# Mutating a minibinder against a cyclophilin-like fold protein

The starting design was a helical minibinder of 70 residues, and it had no reliable placement on its target, a cyclophilin-like fold protein from Microbacteriaceae.

Target sequence: MPDSNGTPITLTIDDQVITATLHDNPAANALAQQLPLTLTFDDFNSVEKIATLASPPSMDGMPTGADPEIGDIGLWAPGGNLVLYYGDVGYWNGIARLGTFDDVAAIKALSGPFTVTITTQ

Starting binder sequence: SDFAERILEGLSEDDAEEFKEAYKDAAKNADSNDDFADDMKEILKEFGIKLESDEELPMFIRTIYYLAKQ

Co-folded model of the target and the binder:
Amino acid sequence: MPDSNGTPITLTIDDQVITATLHDNPAANALAQQLPLTLTFDDFNSVEKIATLASPPSMDGMPTGADPEIGDIGLWAPGGNLVLYYGDVGYWNGIARLGTFDDVAAIKALSGPFTVTITTQ
Amino acid sequence: SDFAERILEGLSEDDAEEFKEAYKDAAKNADSNDDFADDMKEILKEFGIKLESDEELPMFIRTIYYLAKQ
């Protein structure tokens, strides 16, 4: 069943609506239980947009690290951050893959800090 | 973040140039990001650089990695 593996979510940025999906894993499920969230993202290293979570998920039940792909939603556990990846970062201990978002180009093109409201569909 | 550049500003010009050469060599020779992180910890020790908190180290190492690849 196509959608049994994840939770459909929406990223709303001003007038833009970007669809996304959270995976069915312990960290992604913990994030999903906090929705809706409103977070401020900013650019980090020209490869990702990063926001700080007030209550970051635990890495319990997750692999030690991951090599995220462009279009992944991730957790950066050492900083307690939610991440939208638009560039290649490689494998790092402390990264958890939480889901995917559509329209990477729209996220990459954003300049300066921006606010995202994250809701379930 | 600019904190990697703040660290460089705290070094003499000669030390900053040596530090940059060291992290570029570490990035070139590392077989993995874990190897790079281990090398960077040793390089920070050699240059007497202390970060203000344990949480700064992972962000610093990732930032230096991307600077070294430019």

All structures here were predicted, and each mutation's effect was inferred from the computed quality of the interface, with nothing measured. Each mutant was built on the running best and compared with it. All mutations were in the binder.

## Ser1Asn

Ser1Asn ranked worse than the starting design. It exchanged one small polar side chain for another in the binder's N-terminal loop. Neither version settled on the target, so there were no contacts to explain the drop.

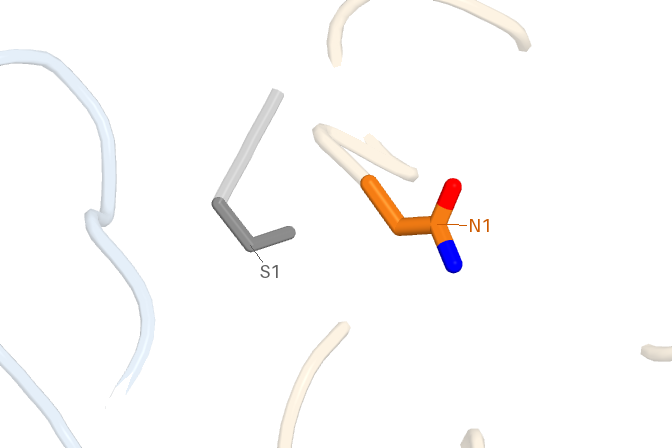
Ser1Asn, with the old binder laid onto the new pose, the old side chain gray and the new one orange; target residues, blue in close-ups, are too distant to be drawn. Here and below, any dashes link polar atoms that lie close in one sampled model; the description keeps to bonds found in a majority of the models.

## Asp34Tyr

With Asp34Tyr, the modelled interface deteriorated. A short acidic side chain in helix 3 became a large, neutral aromatic one, and the binder's placement remained uncertain.

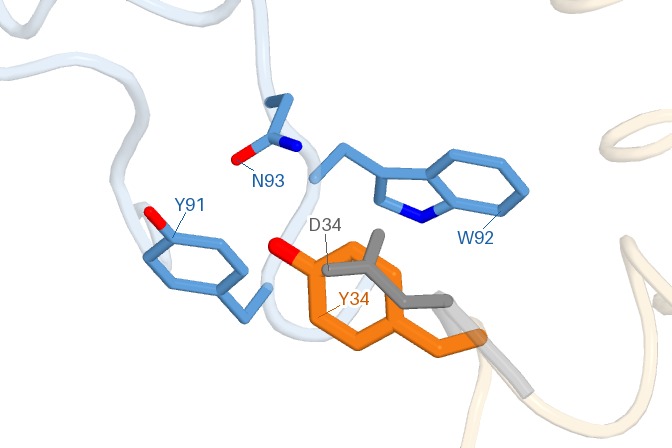
Asp34Tyr, with target residues Tyr91, Trp92 and Asn93.

## Asp34Glu and Ile61Asn

Asp34Glu and Ile61Asn together made a poorer predicted binder. The first lengthened the acid in helix 3, and the second put a polar amide in place of a hydrophobic side chain in helix 4. No dependable pose emerged, and the two effects could not be separated.

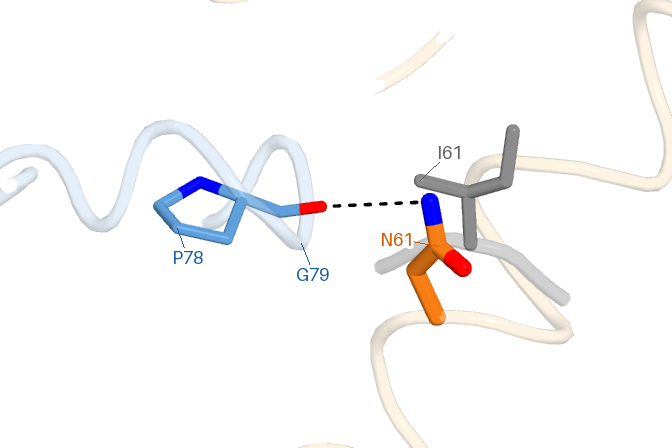
Ile61Asn, with the old binder laid onto the new pose, and target residues Pro78 and Gly79.

## Ile61Leu

Ile61Leu ranked worse. This mutation preserved size and hydrophobicity in helix 4 and only moved the side chain's branch point. The binder still had no definite site, leaving the cause unclear.

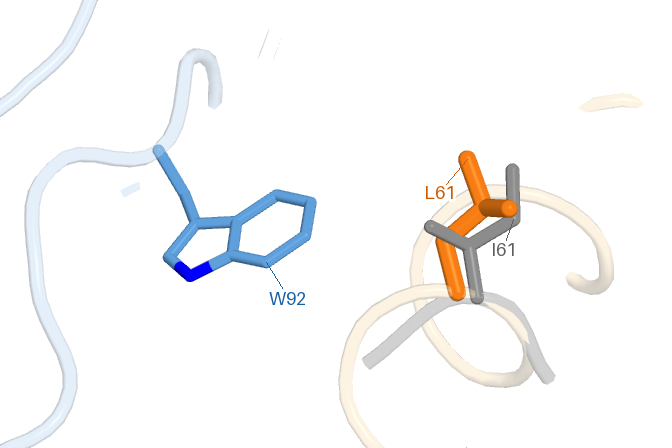
Ile61Leu, with target residue Trp92.

## Asn33Asp and Glu55Asn

The modelled interface deteriorated when Asn33Asp was combined with Glu55Asn. The pair added a negative charge to helix 3 and removed one from helix 4. With the docking still unresolved, neither change could be singled out.

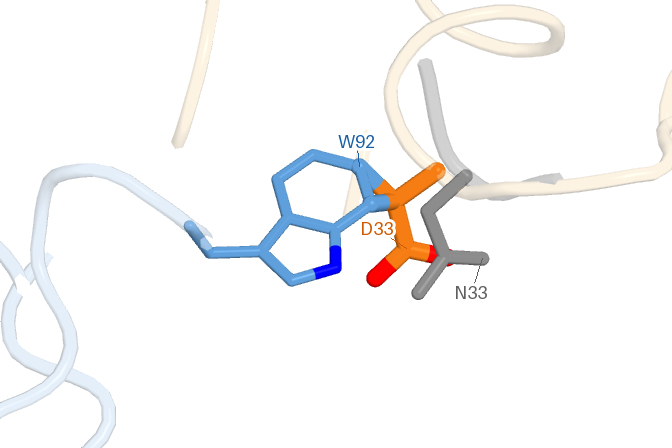
Asn33Asp, with the old binder laid onto the new pose, and target residue Trp92.

## Ala16Lys

Ala16Lys was a poorer predicted binder. A methyl group in helix 2 gave way to a long, positively charged side chain, but no trustworthy contact with the target appeared.

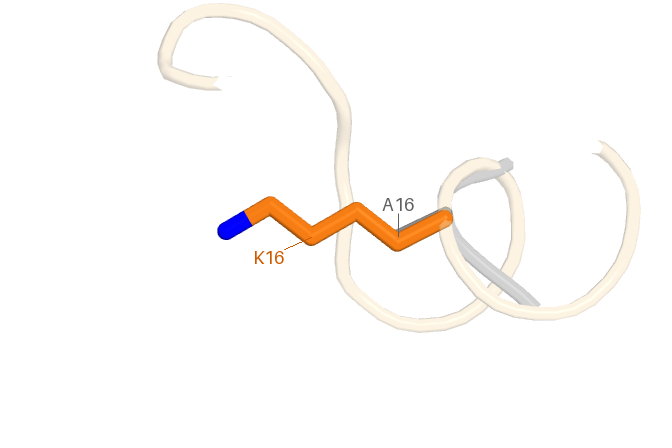
Ala16Lys, with the old binder laid onto the new pose and no target residue near enough to be drawn.

## Arg62Lys

The Arg62Lys mutant ranked worse. Lysine kept the positive charge in helix 4 but lacked arginine's flat guanidinium group. Both poses were too uncertain to show whether that difference mattered.

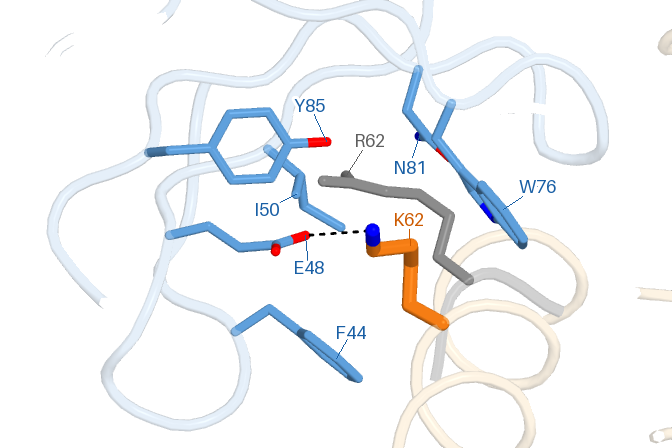
Arg62Lys, with the old binder laid onto the new pose, and target residues including Phe44, Glu48 and Trp76.

## Thr63Val

Thr63Val made the modelled interface deteriorate. Valine has nearly the shape of threonine, with a methyl in place of the hydroxyl, so this helix 4 side chain could no longer form hydrogen bonds. No particular partner could be identified in either uncertain pose.

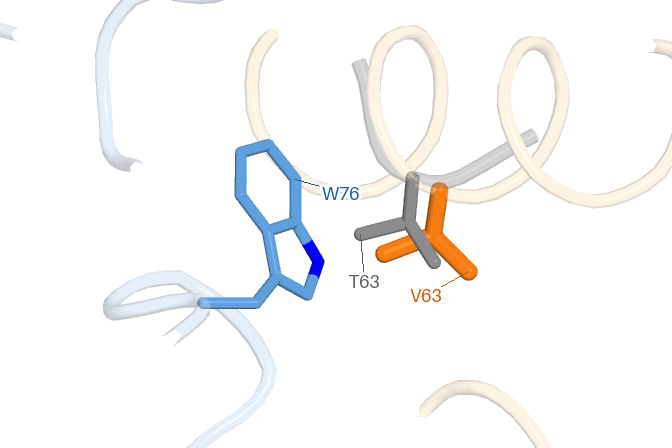
Thr63Val, with the old binder laid onto the new pose, and target residue Trp76.

## Asn33Leu

Asn33Leu also ranked worse. Replacing the amide in helix 3 with a hydrocarbon of similar size left the binder without a settled position.

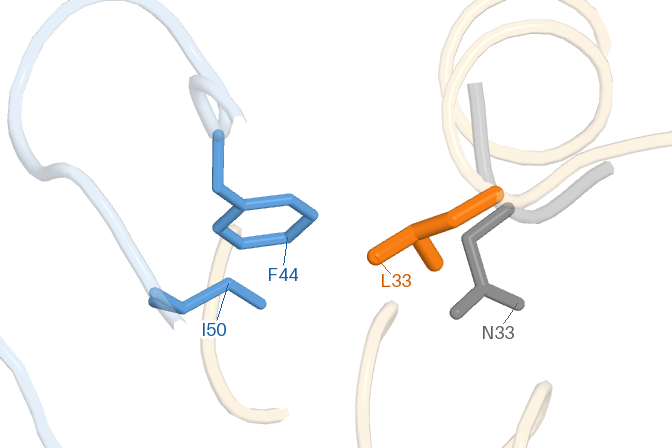
Asn33Leu, with the old binder laid onto the new pose, and target residues Phe44 and Ile50.

## Asn33Phe

Asn33Phe gave a poorer predicted binder. An aromatic ring at the same position offered more hydrophobic surface, yet the placement stayed doubtful. The starting design remained the running best.

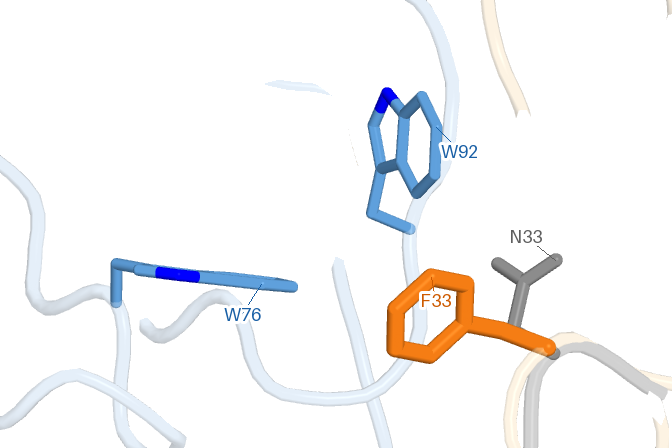
Asn33Phe, with the old binder laid onto the new pose, and target residues Trp76 and Trp92.

## Asp34Asn

Asp34Asn ranked far better and became the running best. The binder now adopted a well-defined pose, in which its Asn34 lay against target Asn93 and hydrogen-bonded to both the backbone and the side chain of that loop residue. Next to it, binder Asn33 hydrogen-bonded to the backbone of target Tyr91 and touched Trp92, while helix 4 reached target Asn45, Trp76 and Pro78.

Asparagine is about the size of aspartate, but it is neutral and can donate hydrogen bonds as well as accept them. That combination probably suited the target loop. Losing the charge seemed insufficient by itself, since tyrosine had also removed it and ranked worse.

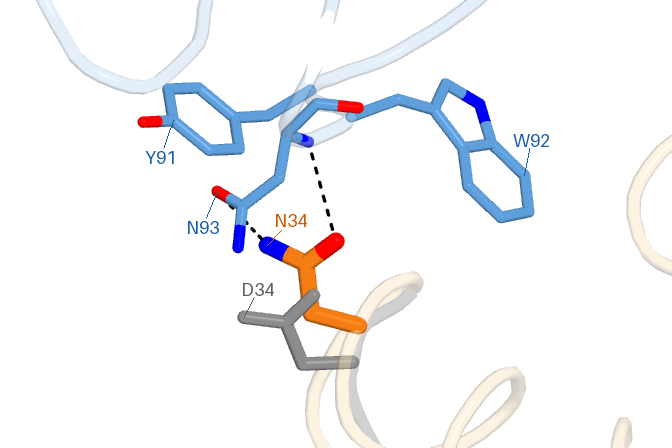
Asp34Asn, with target residues Tyr91, Trp92 and Asn93.

## Pro58Leu

The modelled interface improved with Pro58Leu, which was carried forward. In helix 4, leucine rested against target Trp76 and Pro78, just as proline had, and binder Glu55 gained a contact with target Gly79.

Leucine's longer hydrophobic side chain may have fitted those rings more closely. It also restored a backbone NH, which could have adjusted this end of the helix and brought Glu55 nearer to the target.

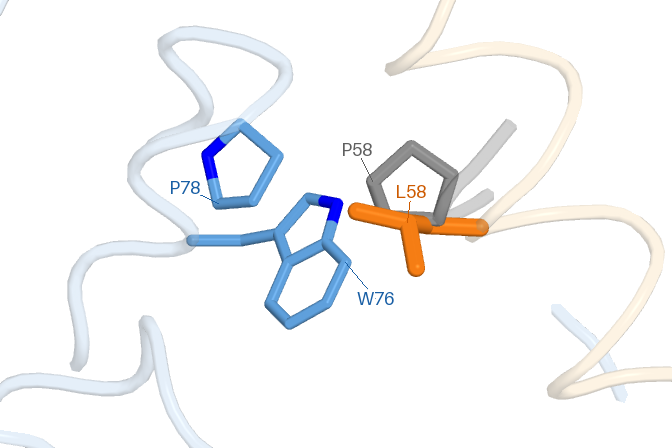
Pro58Leu, with target residues Trp76 and Pro78.

## Asn33Leu and Thr63Ala

Asn33Leu with Thr63Ala ranked far worse, and the defined pose was lost. In the running best, binder Asn33 had hydrogen-bonded to the backbone of target Tyr91 and leaned on Trp92. Binder Thr63 had both touched and hydrogen-bonded to target Asn45.

Neither leucine nor alanine can make side-chain hydrogen bonds, so the pair plausibly removed polar anchors from helices 3 and 4 at once. Their shares of the loss were unknown, because Asn33Leu had been tried alone only before the binder had a clear pose.

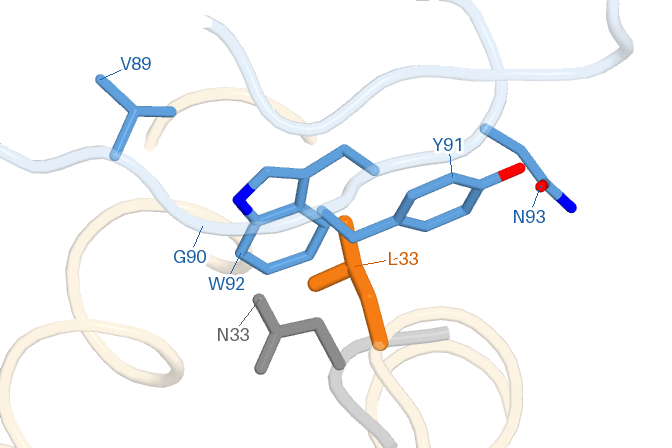
Asn33Leu, with the mutant laid onto the earlier design's pose, and target residues Val89 to Asn93.

## Leu44Ile

Leu44Ile was a better predicted binder and took over as the running best. Binder position 44, in helix 3, made no consistent contact with the target as either leucine or isoleucine. Elsewhere, binder Tyr66 gained a hydrogen bond to the backbone of target Asp88.

The effect therefore seemed indirect. Isoleucine may have altered how the binder's helices fitted together, though the contacts did not establish this.

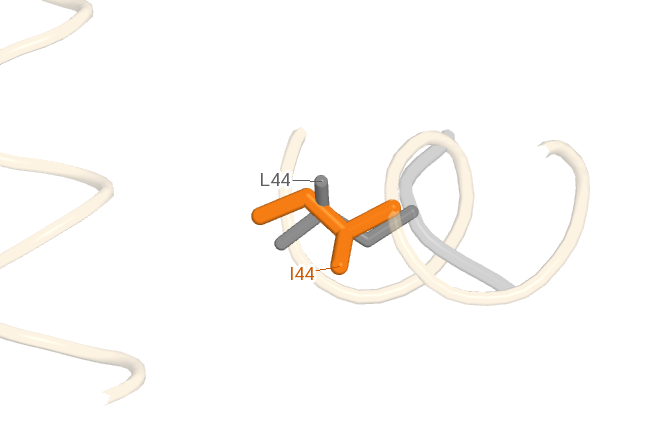
Leu44Ile, with no target residue close enough to be drawn.

## Asn33His

With Asn33His, the modelled interface deteriorated sharply. Histidine kept the hydrogen bond to the backbone of target Tyr91 and the contact with Trp92. It also touched target Gly90 and formed a hydrogen bond to Trp92.

These contacts did not explain the loss, and showed that added interactions need not improve a design. The ring may have been an awkward fit where a compact, neutral amide sat well. That would be consistent with the aspartate, leucine and phenylalanine mutants, although those were less clean tests.

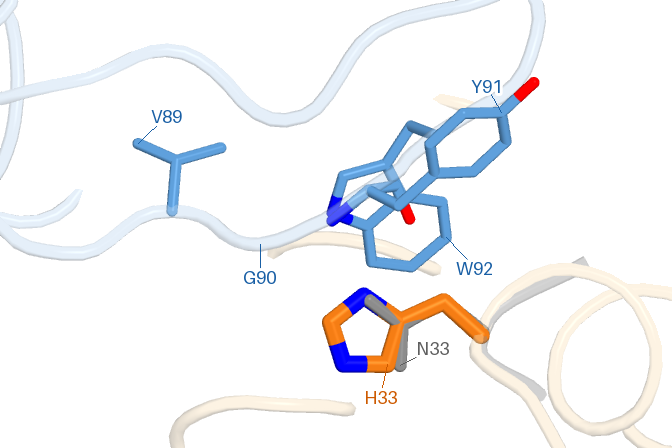
Asn33His, with target residues Val89, Gly90, Tyr91 and Trp92.

## Glu55Tyr

Glu55Tyr left the ranking essentially unchanged and was not kept. In helix 4, glutamate had lain against target Pro78 and Gly79. Tyrosine retained those contacts and extended to target Trp76.

Exchanging an acid for an aromatic ring made little difference, which suggested that this position did not depend on its negative charge and gained little from extra contact area.

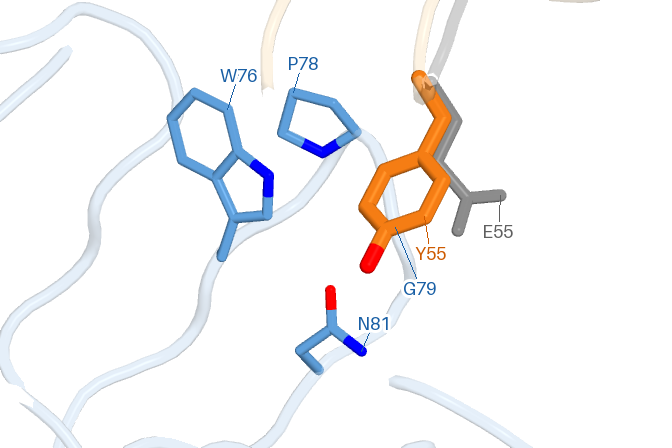
Glu55Tyr, with target residues Trp76, Pro78, Gly79 and Asn81.

## Tyr65Leu and Tyr66Ile

Tyr65Leu and Tyr66Ile together ranked better, and both entered the running best. Near the end of helix 4, binder Leu65 kept the contact that tyrosine had made with target Trp92. Binder Ile66 still met target Asn45, but gave up the contact with Val47 and the hydrogen bond to the Asp88 backbone.

That hydrogen bond was evidently dispensable in this mutant. Smaller aliphatic side chains may have let the helix sit more comfortably against the target loops, but the lost contacts did not account for the gain, and neither mutation was tested alone.

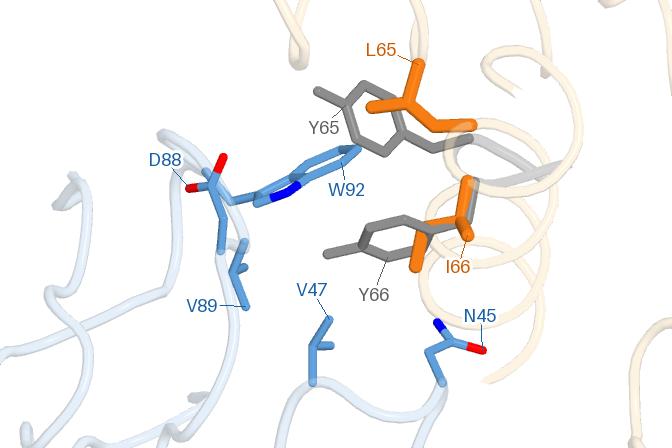
Tyr65Leu and Tyr66Ile, with target residues Asn45, Val47, Asp88, Val89 and Trp92.

## Arg62Thr

Arg62Thr was a far poorer predicted binder and could no longer be placed reliably. From helix 4, arginine had lain against target Phe44, Trp76 and Trp92 while forming a salt bridge with target Glu48.

Arginine suits such a site because its long chain and flat, charged tip can contact aromatic rings and pair with an acid at the same time. Threonine has neither the reach nor the charge, which probably explained the collapse. The earlier lysine result hinted that charge alone was not enough, though it came from a design with no settled pose.

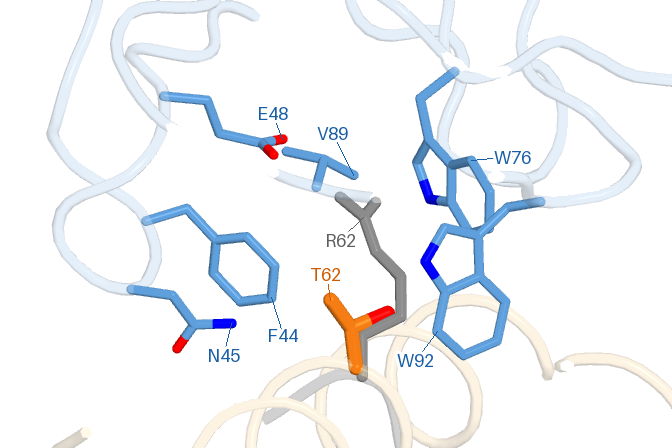
Arg62Thr, with the mutant laid onto the earlier design's pose, and target residues including Phe44, Glu48, Trp76 and Trp92.

## The best design and what the target wants

The best design overall carried Asp34Asn, Leu44Ile, Pro58Leu, Tyr65Leu and Tyr66Ile. It ranked far better than the start, and its interface was predicted with confidence.

Final binder sequence: SDFAERILEGLSEDDAEEFKEAYKDAAKNADSNNDFADDMKEIIKEFGIKLESDEELLMFIRTILILAKQ

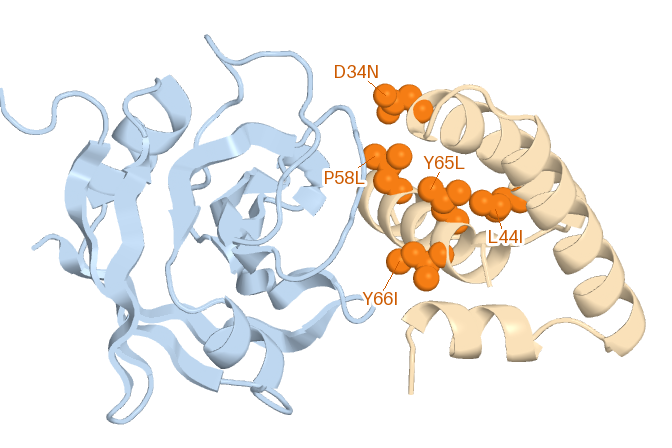
The whole final complex, with the target pale blue, the binder pale orange and side chains that differ from the start as orange spheres.

The predictions favored a binder that covered the target's aromatic patch of Phe44, Trp76 and Trp92 with helix 4 and hydrogen-bonded to the Tyr91 to Asn93 loop with helix 3. At the patch they favored arginine at binder position 62, which also paired with target Glu48. At the loop they favored small, neutral amides: binder Asn33 for the Tyr91 backbone and binder Asn34 for Asn93.

Around the arginine, the preferred side chains were mostly hydrophobic and non-aromatic. Binder Leu58 met target Trp76 and Pro78, and binder Met59, which was never varied, met Phe44 and Trp76. Binder Leu65 and Ile66, favored as a pair, met target Trp92 and Asn45 respectively. Binder Thr63 supplied a hydrogen bond to Asn45, though its value was not isolated in the docked design. Position 55 accepted glutamate or tyrosine, and isoleucine was preferred at binder position 44, away from the interface.

The predictions argued against shortening Arg62, placing an acid or a large ring at binder positions 33 and 34, or stripping the polar groups from positions 33 and 63 together. They also gave no reason to add bulk simply to touch more of the target.